# Mutations in a minibinder against a Chloroflexota ester cyclase

The target is an ester cyclase from Chloroflexota.

Target sequence: MSIEENKNIVRRYQEAYNNCDFDALAELVSADVLTPNIIAGMPSGLEGAKVVHQTTLIGMPDYHTNIEDLIAKGDKVVARVTMTGTHTGNFWGIPATGKRVNLTGIYIVRIANGKIVEHWGEENGMIVIKQLGFKTRLEPISE

Starting minibinder: SAEEIRRILDEDLSEKEIKISYPYSRLLGLRVAKARIIKKDGQPIIILALADDDGDYPYALIIWQEQ

All structures and outcomes here are computed predictions, with no laboratory measurement behind them.

## I37L

Ile37, in the binder's second strand, only grazes the target's Gly93. When I37L is modeled, it appears to leave binding unaffected.

Leu37 makes no lasting contact with the target, and a few contacts fade elsewhere, including that of binder Ile20 with target Gly93. Exchanging similar hydrocarbon side chains at the rim of the interface probably matters little. The starting design is kept.

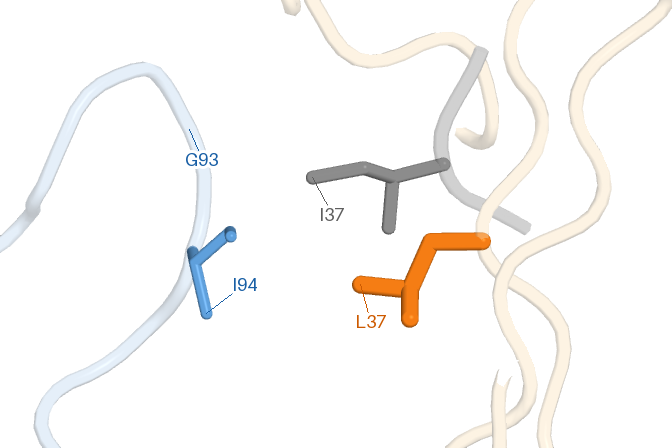
I37L near target Gly93 and Ile94, with the old side chain in gray, the new one in orange and target residues in blue. Here and below, any dashes link polar atoms that lie close in one sampled model; the discussion ignores those that don't recur across predictions.

## Q65R

Gln65, in the binder's fourth strand, rests against the target's Phe134. The predicted consequence of Q65R is preserved binding.

Arg65 lies against the same ring, while the binder's Ile20, Ser21 and Leu27 each lose a contact. Both glutamine and arginine have a hydrocarbon stem beneath a polar tip, which may be all that this ring needs. The mutation is not kept.

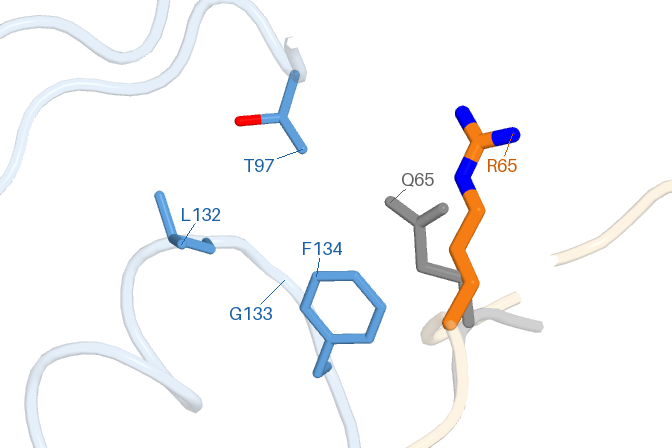
Q65R beside target Thr97, Leu132, Gly133 and Phe134.

## P23Q+Y24R+I62V+W64E

In a binder loop, Pro23 meets the target's Phe91 and Trp92, and Tyr24 meets its Glu123, Gly125 and Val128. In the fourth strand, Ile62 and Trp64 form backbone hydrogen bonds with target Arg137 and Lys135, respectively, and Trp64 also lies across target Lys135, Thr136 and Arg137. The model estimates that these mutations together diminish binding.

No reliable binding pose emerges, so there are no new contacts to inspect. Replacing two loop rings with flexible polar chains could spoil the fit against a largely nonpolar surface, but no single mutation can be blamed. The starting design remains the best so far.

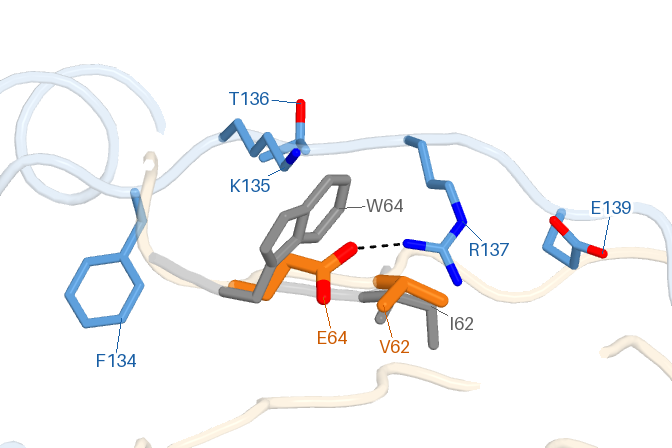
W64E and I62V alongside target Phe134, Lys135, Thr136, Arg137 and Glu139.

## Y22F

Tyr22, in the same binder loop, makes only glancing contact with the target's Ile39 and Gly125. The model suggests that Y22F leaves affinity higher than before.

Phe22 settles against Ile129 in a target helix, and binder Ser25 gains hydrogen bonding to target Asn37, although binder Ile20 and Leu61 each lose a contact. A hydroxyl is costly to bury without a partner, so removing it plausibly lets the ring sit closer to the nonpolar isoleucine. This variant becomes the best design so far.

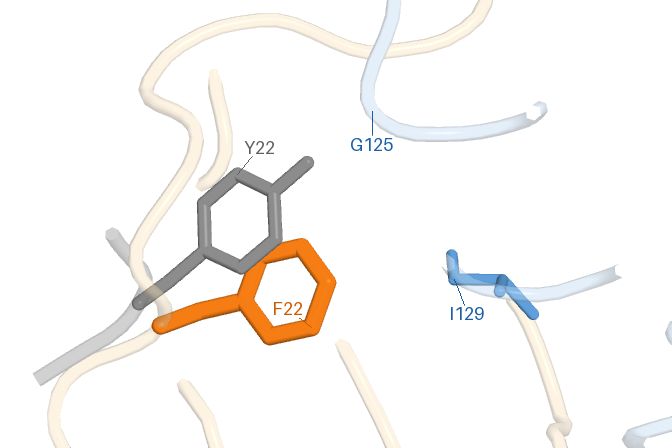
Y22F near target Gly125 and Ile129.

## I37L+W64E

Binder Ile37 brushes the target's Gly93 and Ile94, while binder Trp64 covers target Lys135 through Arg137 and bonds to the backbone of Lys135. Modeled on the Y22F design, this pair appears to enhance binding.

Leu37 stays peripheral. Glu64 retains the backbone bond and side-chain contact with target Lys135 and adds a salt bridge to target Arg137. Nearby, binder Glu66 gains a backbone bond with target Gly133 and binder Leu61 regains target Thr136, while binder Ile46 loses target Phe134.

An acid suits a strand face that displays lysine and arginine. W64E is thus the likelier contributor, since I37L was neutral earlier, but it is not tested alone. Both mutations are carried forward.

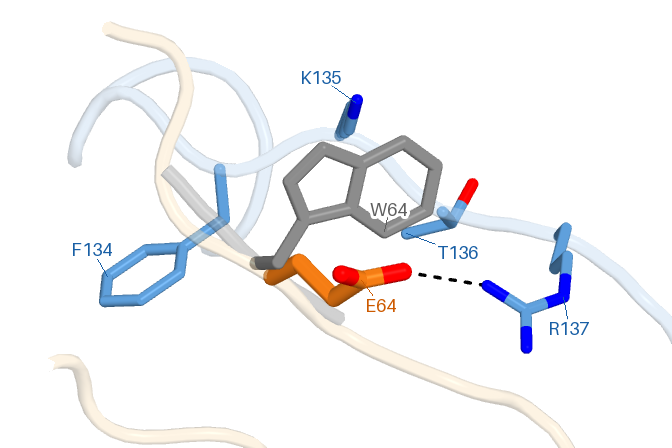
W64E facing target Phe134, Lys135, Thr136 and Arg137.

## Q65R with Glu64 in place

Binder Gln65, now next to a glutamate, still leans on the target's Phe134. Here the predicted consequence of Q65R is preserved binding.

Arg65 keeps that contact and adds none, so the new neighbor seems to give the positive charge no useful role. The best design so far is unchanged.

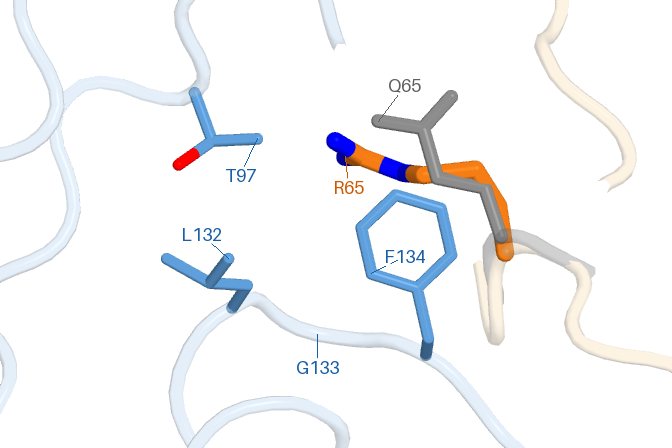
Q65R near target Thr97, Leu132, Gly133 and Phe134.

## S21K+S25P+Y57I+Q65R

Among the binder's loop residues, Ser21 touches target Trp92, Ser25 hydrogen-bonds to target Asn37, and Tyr57 just reaches target Ile141. Gln65 sits against target Phe134. The model estimates that the combined mutations boost binding.

Lys21 spans the target's Met42 and Trp92. Pro25 trades hydrogen bonds for close contact with target Asn37 and Ile39. Ile57 nestles against target Ile141, which binder Ala2 no longer touches. Arg65 stays on Phe134 and now hydrogen-bonds to the backbone of target Leu132.

Added nonpolar contact and a loop stiffened by proline could both help. Q65R was neutral on its own, but the credit cannot be apportioned. All four mutations enter the best design so far.

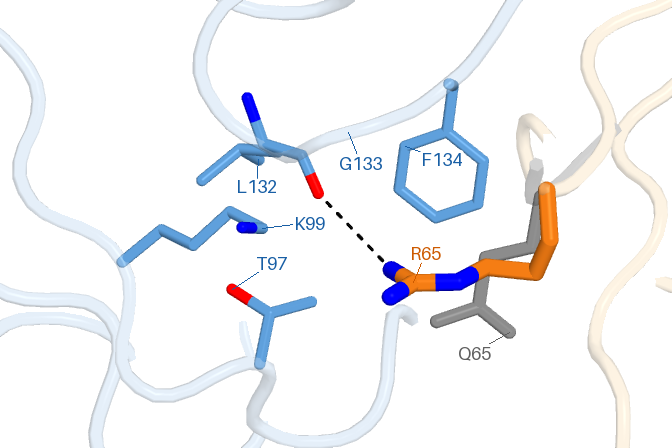
Q65R with target Thr97, Lys99, Leu132, Gly133 and Phe134.

## L27M

Leu27, in a binder loop, fits against Gly125 and Met126 of the target helix. The model suggests that L27M leaves affinity far lower than before.

Met27 has no steady partner on the target. The disturbance spreads along the loop: binder Lys21 loses target Met42 and Trp92, and binder Pro23 loses target Phe91. Contacts gained by the binder's Ala2, Pro58 and Ile63 do not compensate. Methionine is also hydrophobic, so leucine's compact, branched shape is probably what counts. Leu27 stays.

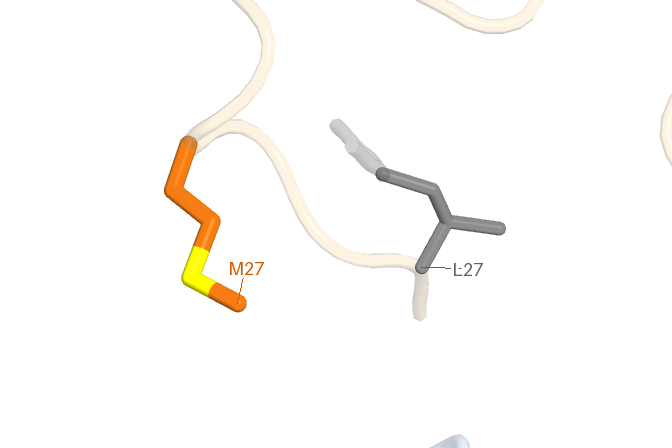
L27M, with the old binder laid onto the new pose and no target residue close enough to draw.

## P23I+P25D+R26Q+A60W

Binder Pro23 contacts the target's Phe91 and Trp92, Pro25 its Asn37 and Ile39, and Arg26 only skims its Asn37 and Glu122. In the fourth strand, Ala60 bonds to the backbone of target Glu139 and touches target Ile141. When modeled, this combination appears to impair binding severely.

The model finds no dependable pose. Losing both prolines may loosen the loop, aspartate brings charge beside an isoleucine, and tryptophan may not fit where alanine did. These possibilities cannot be separated, and the variant is dropped.

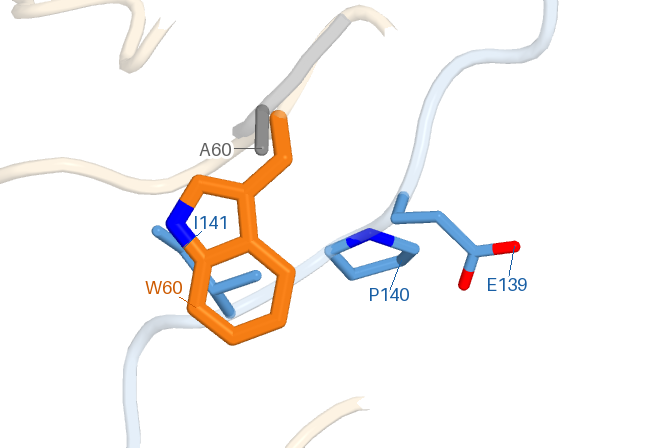
A60W near target Glu139, Pro140 and Ile141, with the variant laid onto the earlier design's pose.

## L27A+I62V

Binder Leu27 sits on the target's Gly125 and Met126. Binder Ile62 meets target Arg137 through both backbone hydrogen bonding and side-chain contact. The predicted consequence of L27A+I62V is greatly weakened binding.

Val62 preserves both interactions, but Ala27 no longer holds the helix. As with L27M, binder Lys21 and Pro23 lose contacts, and gains elsewhere, including a salt bridge from binder Arg26 to target Glu122, do not offset the loss. Alanine seems too short to anchor the loop. Neither mutation is kept.

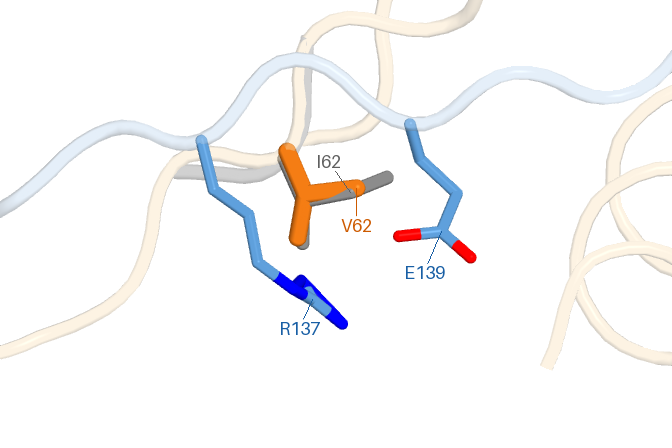
I62V beside target Arg137 and Glu139.

## I62V

This variant changes only binder Ile62, the strand partner of target Arg137. The model estimates that I62V does not change binding.

Val62 makes the same contacts, as might be expected of another beta-branched residue well suited to a strand. This points to L27A as the cause of the preceding loss. The best design so far keeps Ile62.

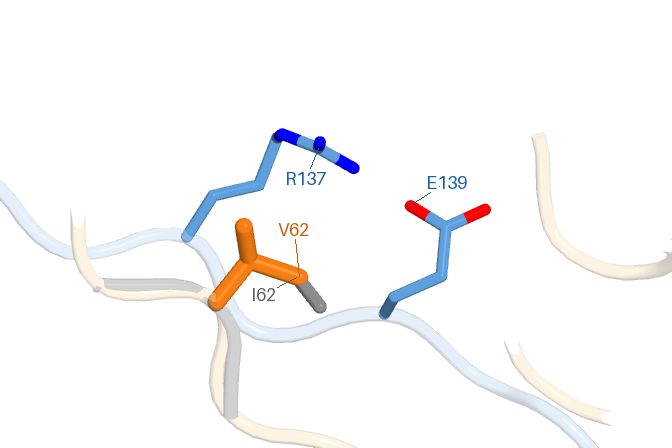
I62V alone, next to target Arg137 and Glu139.

## D54E

Asp54 lies in a binder loop with no persistent target contact. The model suggests that D54E leaves affinity where it was.

Glu54 carries the same charge and likewise finds no partner, so its extra length presumably goes unused. The mutation is not adopted.

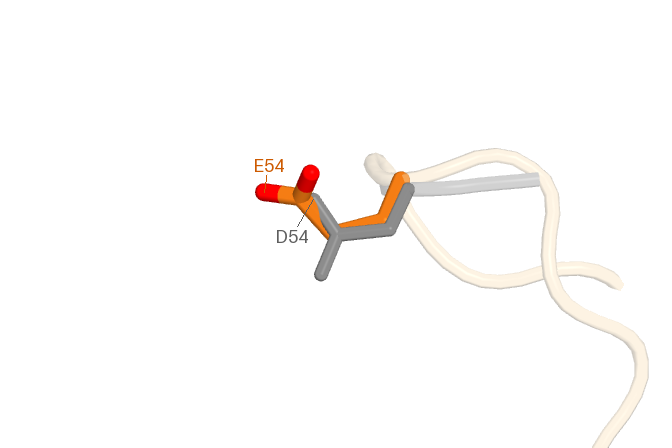
D54E, with no target residue close enough to draw.

## P58G

Pro58, just before the binder's fourth strand, forms a backbone hydrogen bond with target Ile141. In the model, P58G appears to leave binding unaffected.

Gly58 keeps the bond. The interaction belongs to the main chain and apparently does not need proline's rigidity. Pro58 is retained.

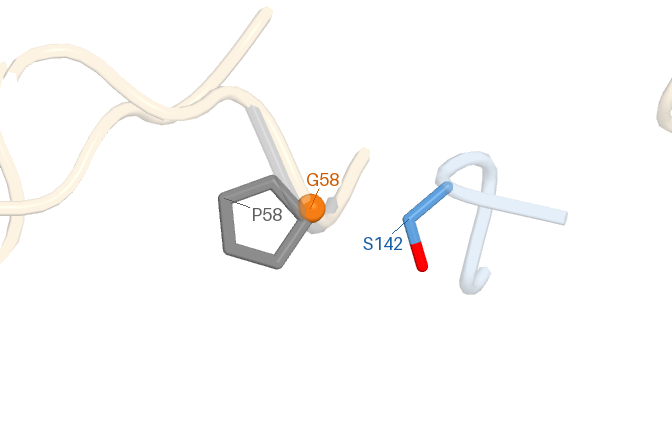
P58G near target Ser142.

## K21A+F22W+L27M+Y59S

Binder Lys21 touches the target's Met42 and Trp92, Phe22 its Ile129, and Leu27 its Gly125 and Met126. Tyr59, in the fourth strand, covers target Leu138 and Pro140. The predicted consequence of mutating them together is much weaker binding.

Ala21 loses target Met42 and Ser59 loses target Pro140, while Trp22 keeps target Ile129 and adds Ile94. Binder Leu61 and Pro44 also lose target Leu138 and Pro95, respectively. Met27 does touch the helix here, so the contact lost with L27M alone cannot explain this result. Methionine may still fit poorly, and the shortened side chains cover less nonpolar surface, but no cause is isolated. The variant is set aside.

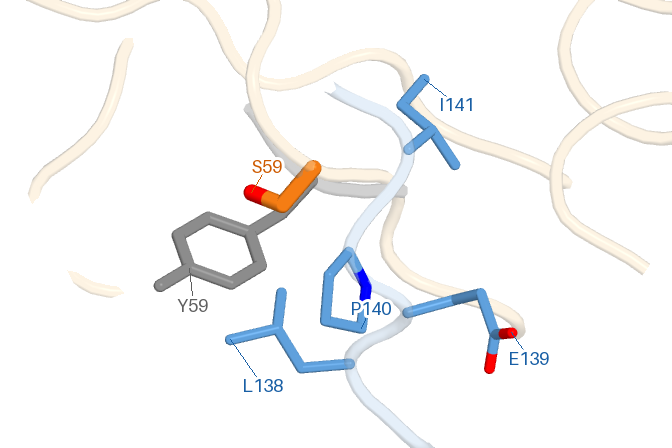
Y59S beside target Leu138, Glu139, Pro140 and Ile141.

## R31P

Arg31, in the binder's second strand, has no regular contact with the target. The model estimates that R31P does not change binding.

Pro31 also stays clear, and binder Ala2 regains target Ile141 without evident benefit. Proline often disrupts strands, so this result should not be taken to show that folding stability is unharmed. The mutation is not kept.

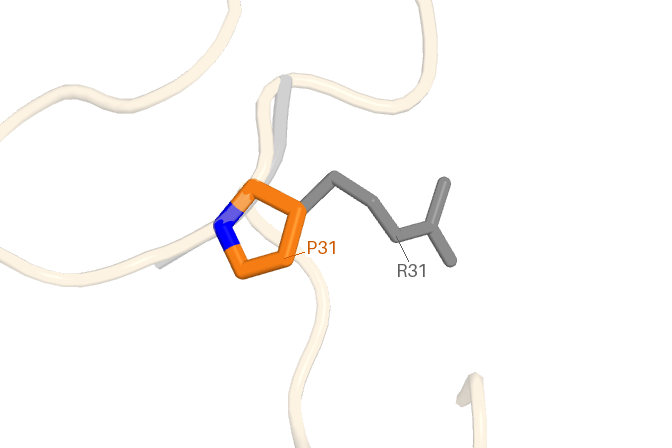
R31P, with no target residue within drawing range.

## I18E

Ile18, in the binder's first strand, makes no sustained target contact. The model suggests that I18E leaves affinity as it was.

Glu18 does not engage the target either, which probably explains why such a different side chain is tolerated. Ile18 is retained.

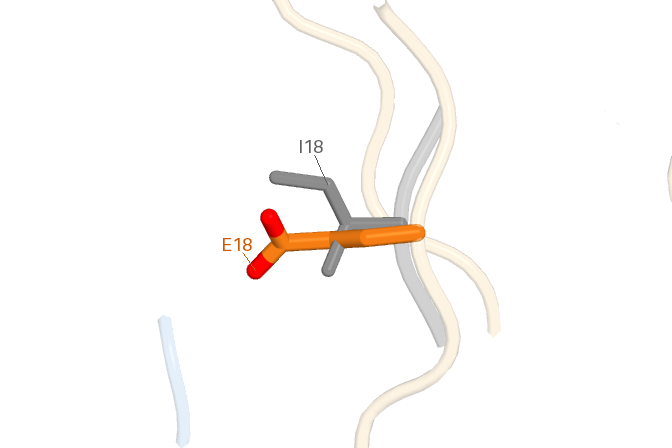
I18E, with no target residue near enough to show.

## The final design

The best design overall carries S21K+Y22F+S25P+I37L+Y57I+W64E+Q65R and is predicted to bind far better than the start, with a confidently modeled interface.

Final sequence: SAEEIRRILDEDLSEKEIKIKFPYPRLLGLRVAKARLIKKDGQPIIILALADDDGDIPYALIIEREQ

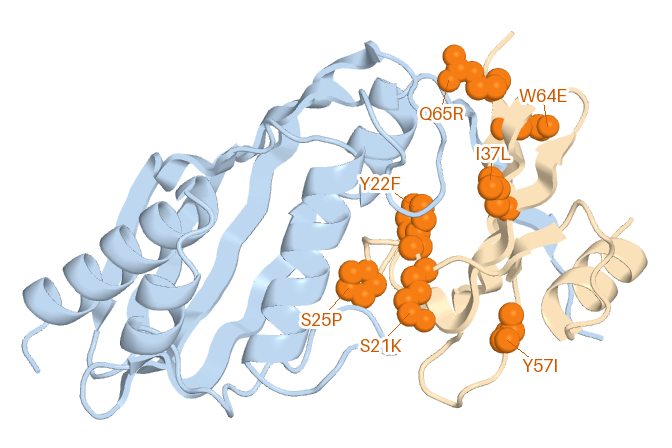
The whole final complex, with the target in pale blue, the binder in pale orange and side chains that differ from the start as orange spheres.

## What this target wants from a binder

The predictions favor a binder strand paired along the target's C-terminal segment, with backbone bonds from binder positions 58, 60, 62, 64 and 66. Tyr59, Leu61 and Ile63 supply hydrophobic cover, while Ile5, Arg6, Ile57 and Ala60 gather around target Ile141. Position 62 accepts isoleucine or valine. Glutamate at 64 complements target Arg137, and glutamine or arginine at 65 suits target Phe134.

They also favor a closely fitted loop. Binder Phe22 meets target Ile129, and Leu27, the clearest requirement, meets target Gly125 and Met126. The rings of binder Pro23, Tyr24 and Pro25 and the long chain of Lys21 extend the contact, though their separate contributions are untested.

The predictions argue against methionine or alanine at 27. Replacing the loop's rings, enlarging Ala60 or shrinking Tyr59 calls for caution, although these changes fared poorly only in combinations. The substitutions tried at positions 18, 31 and 54, away from the interface, offer no predicted gain.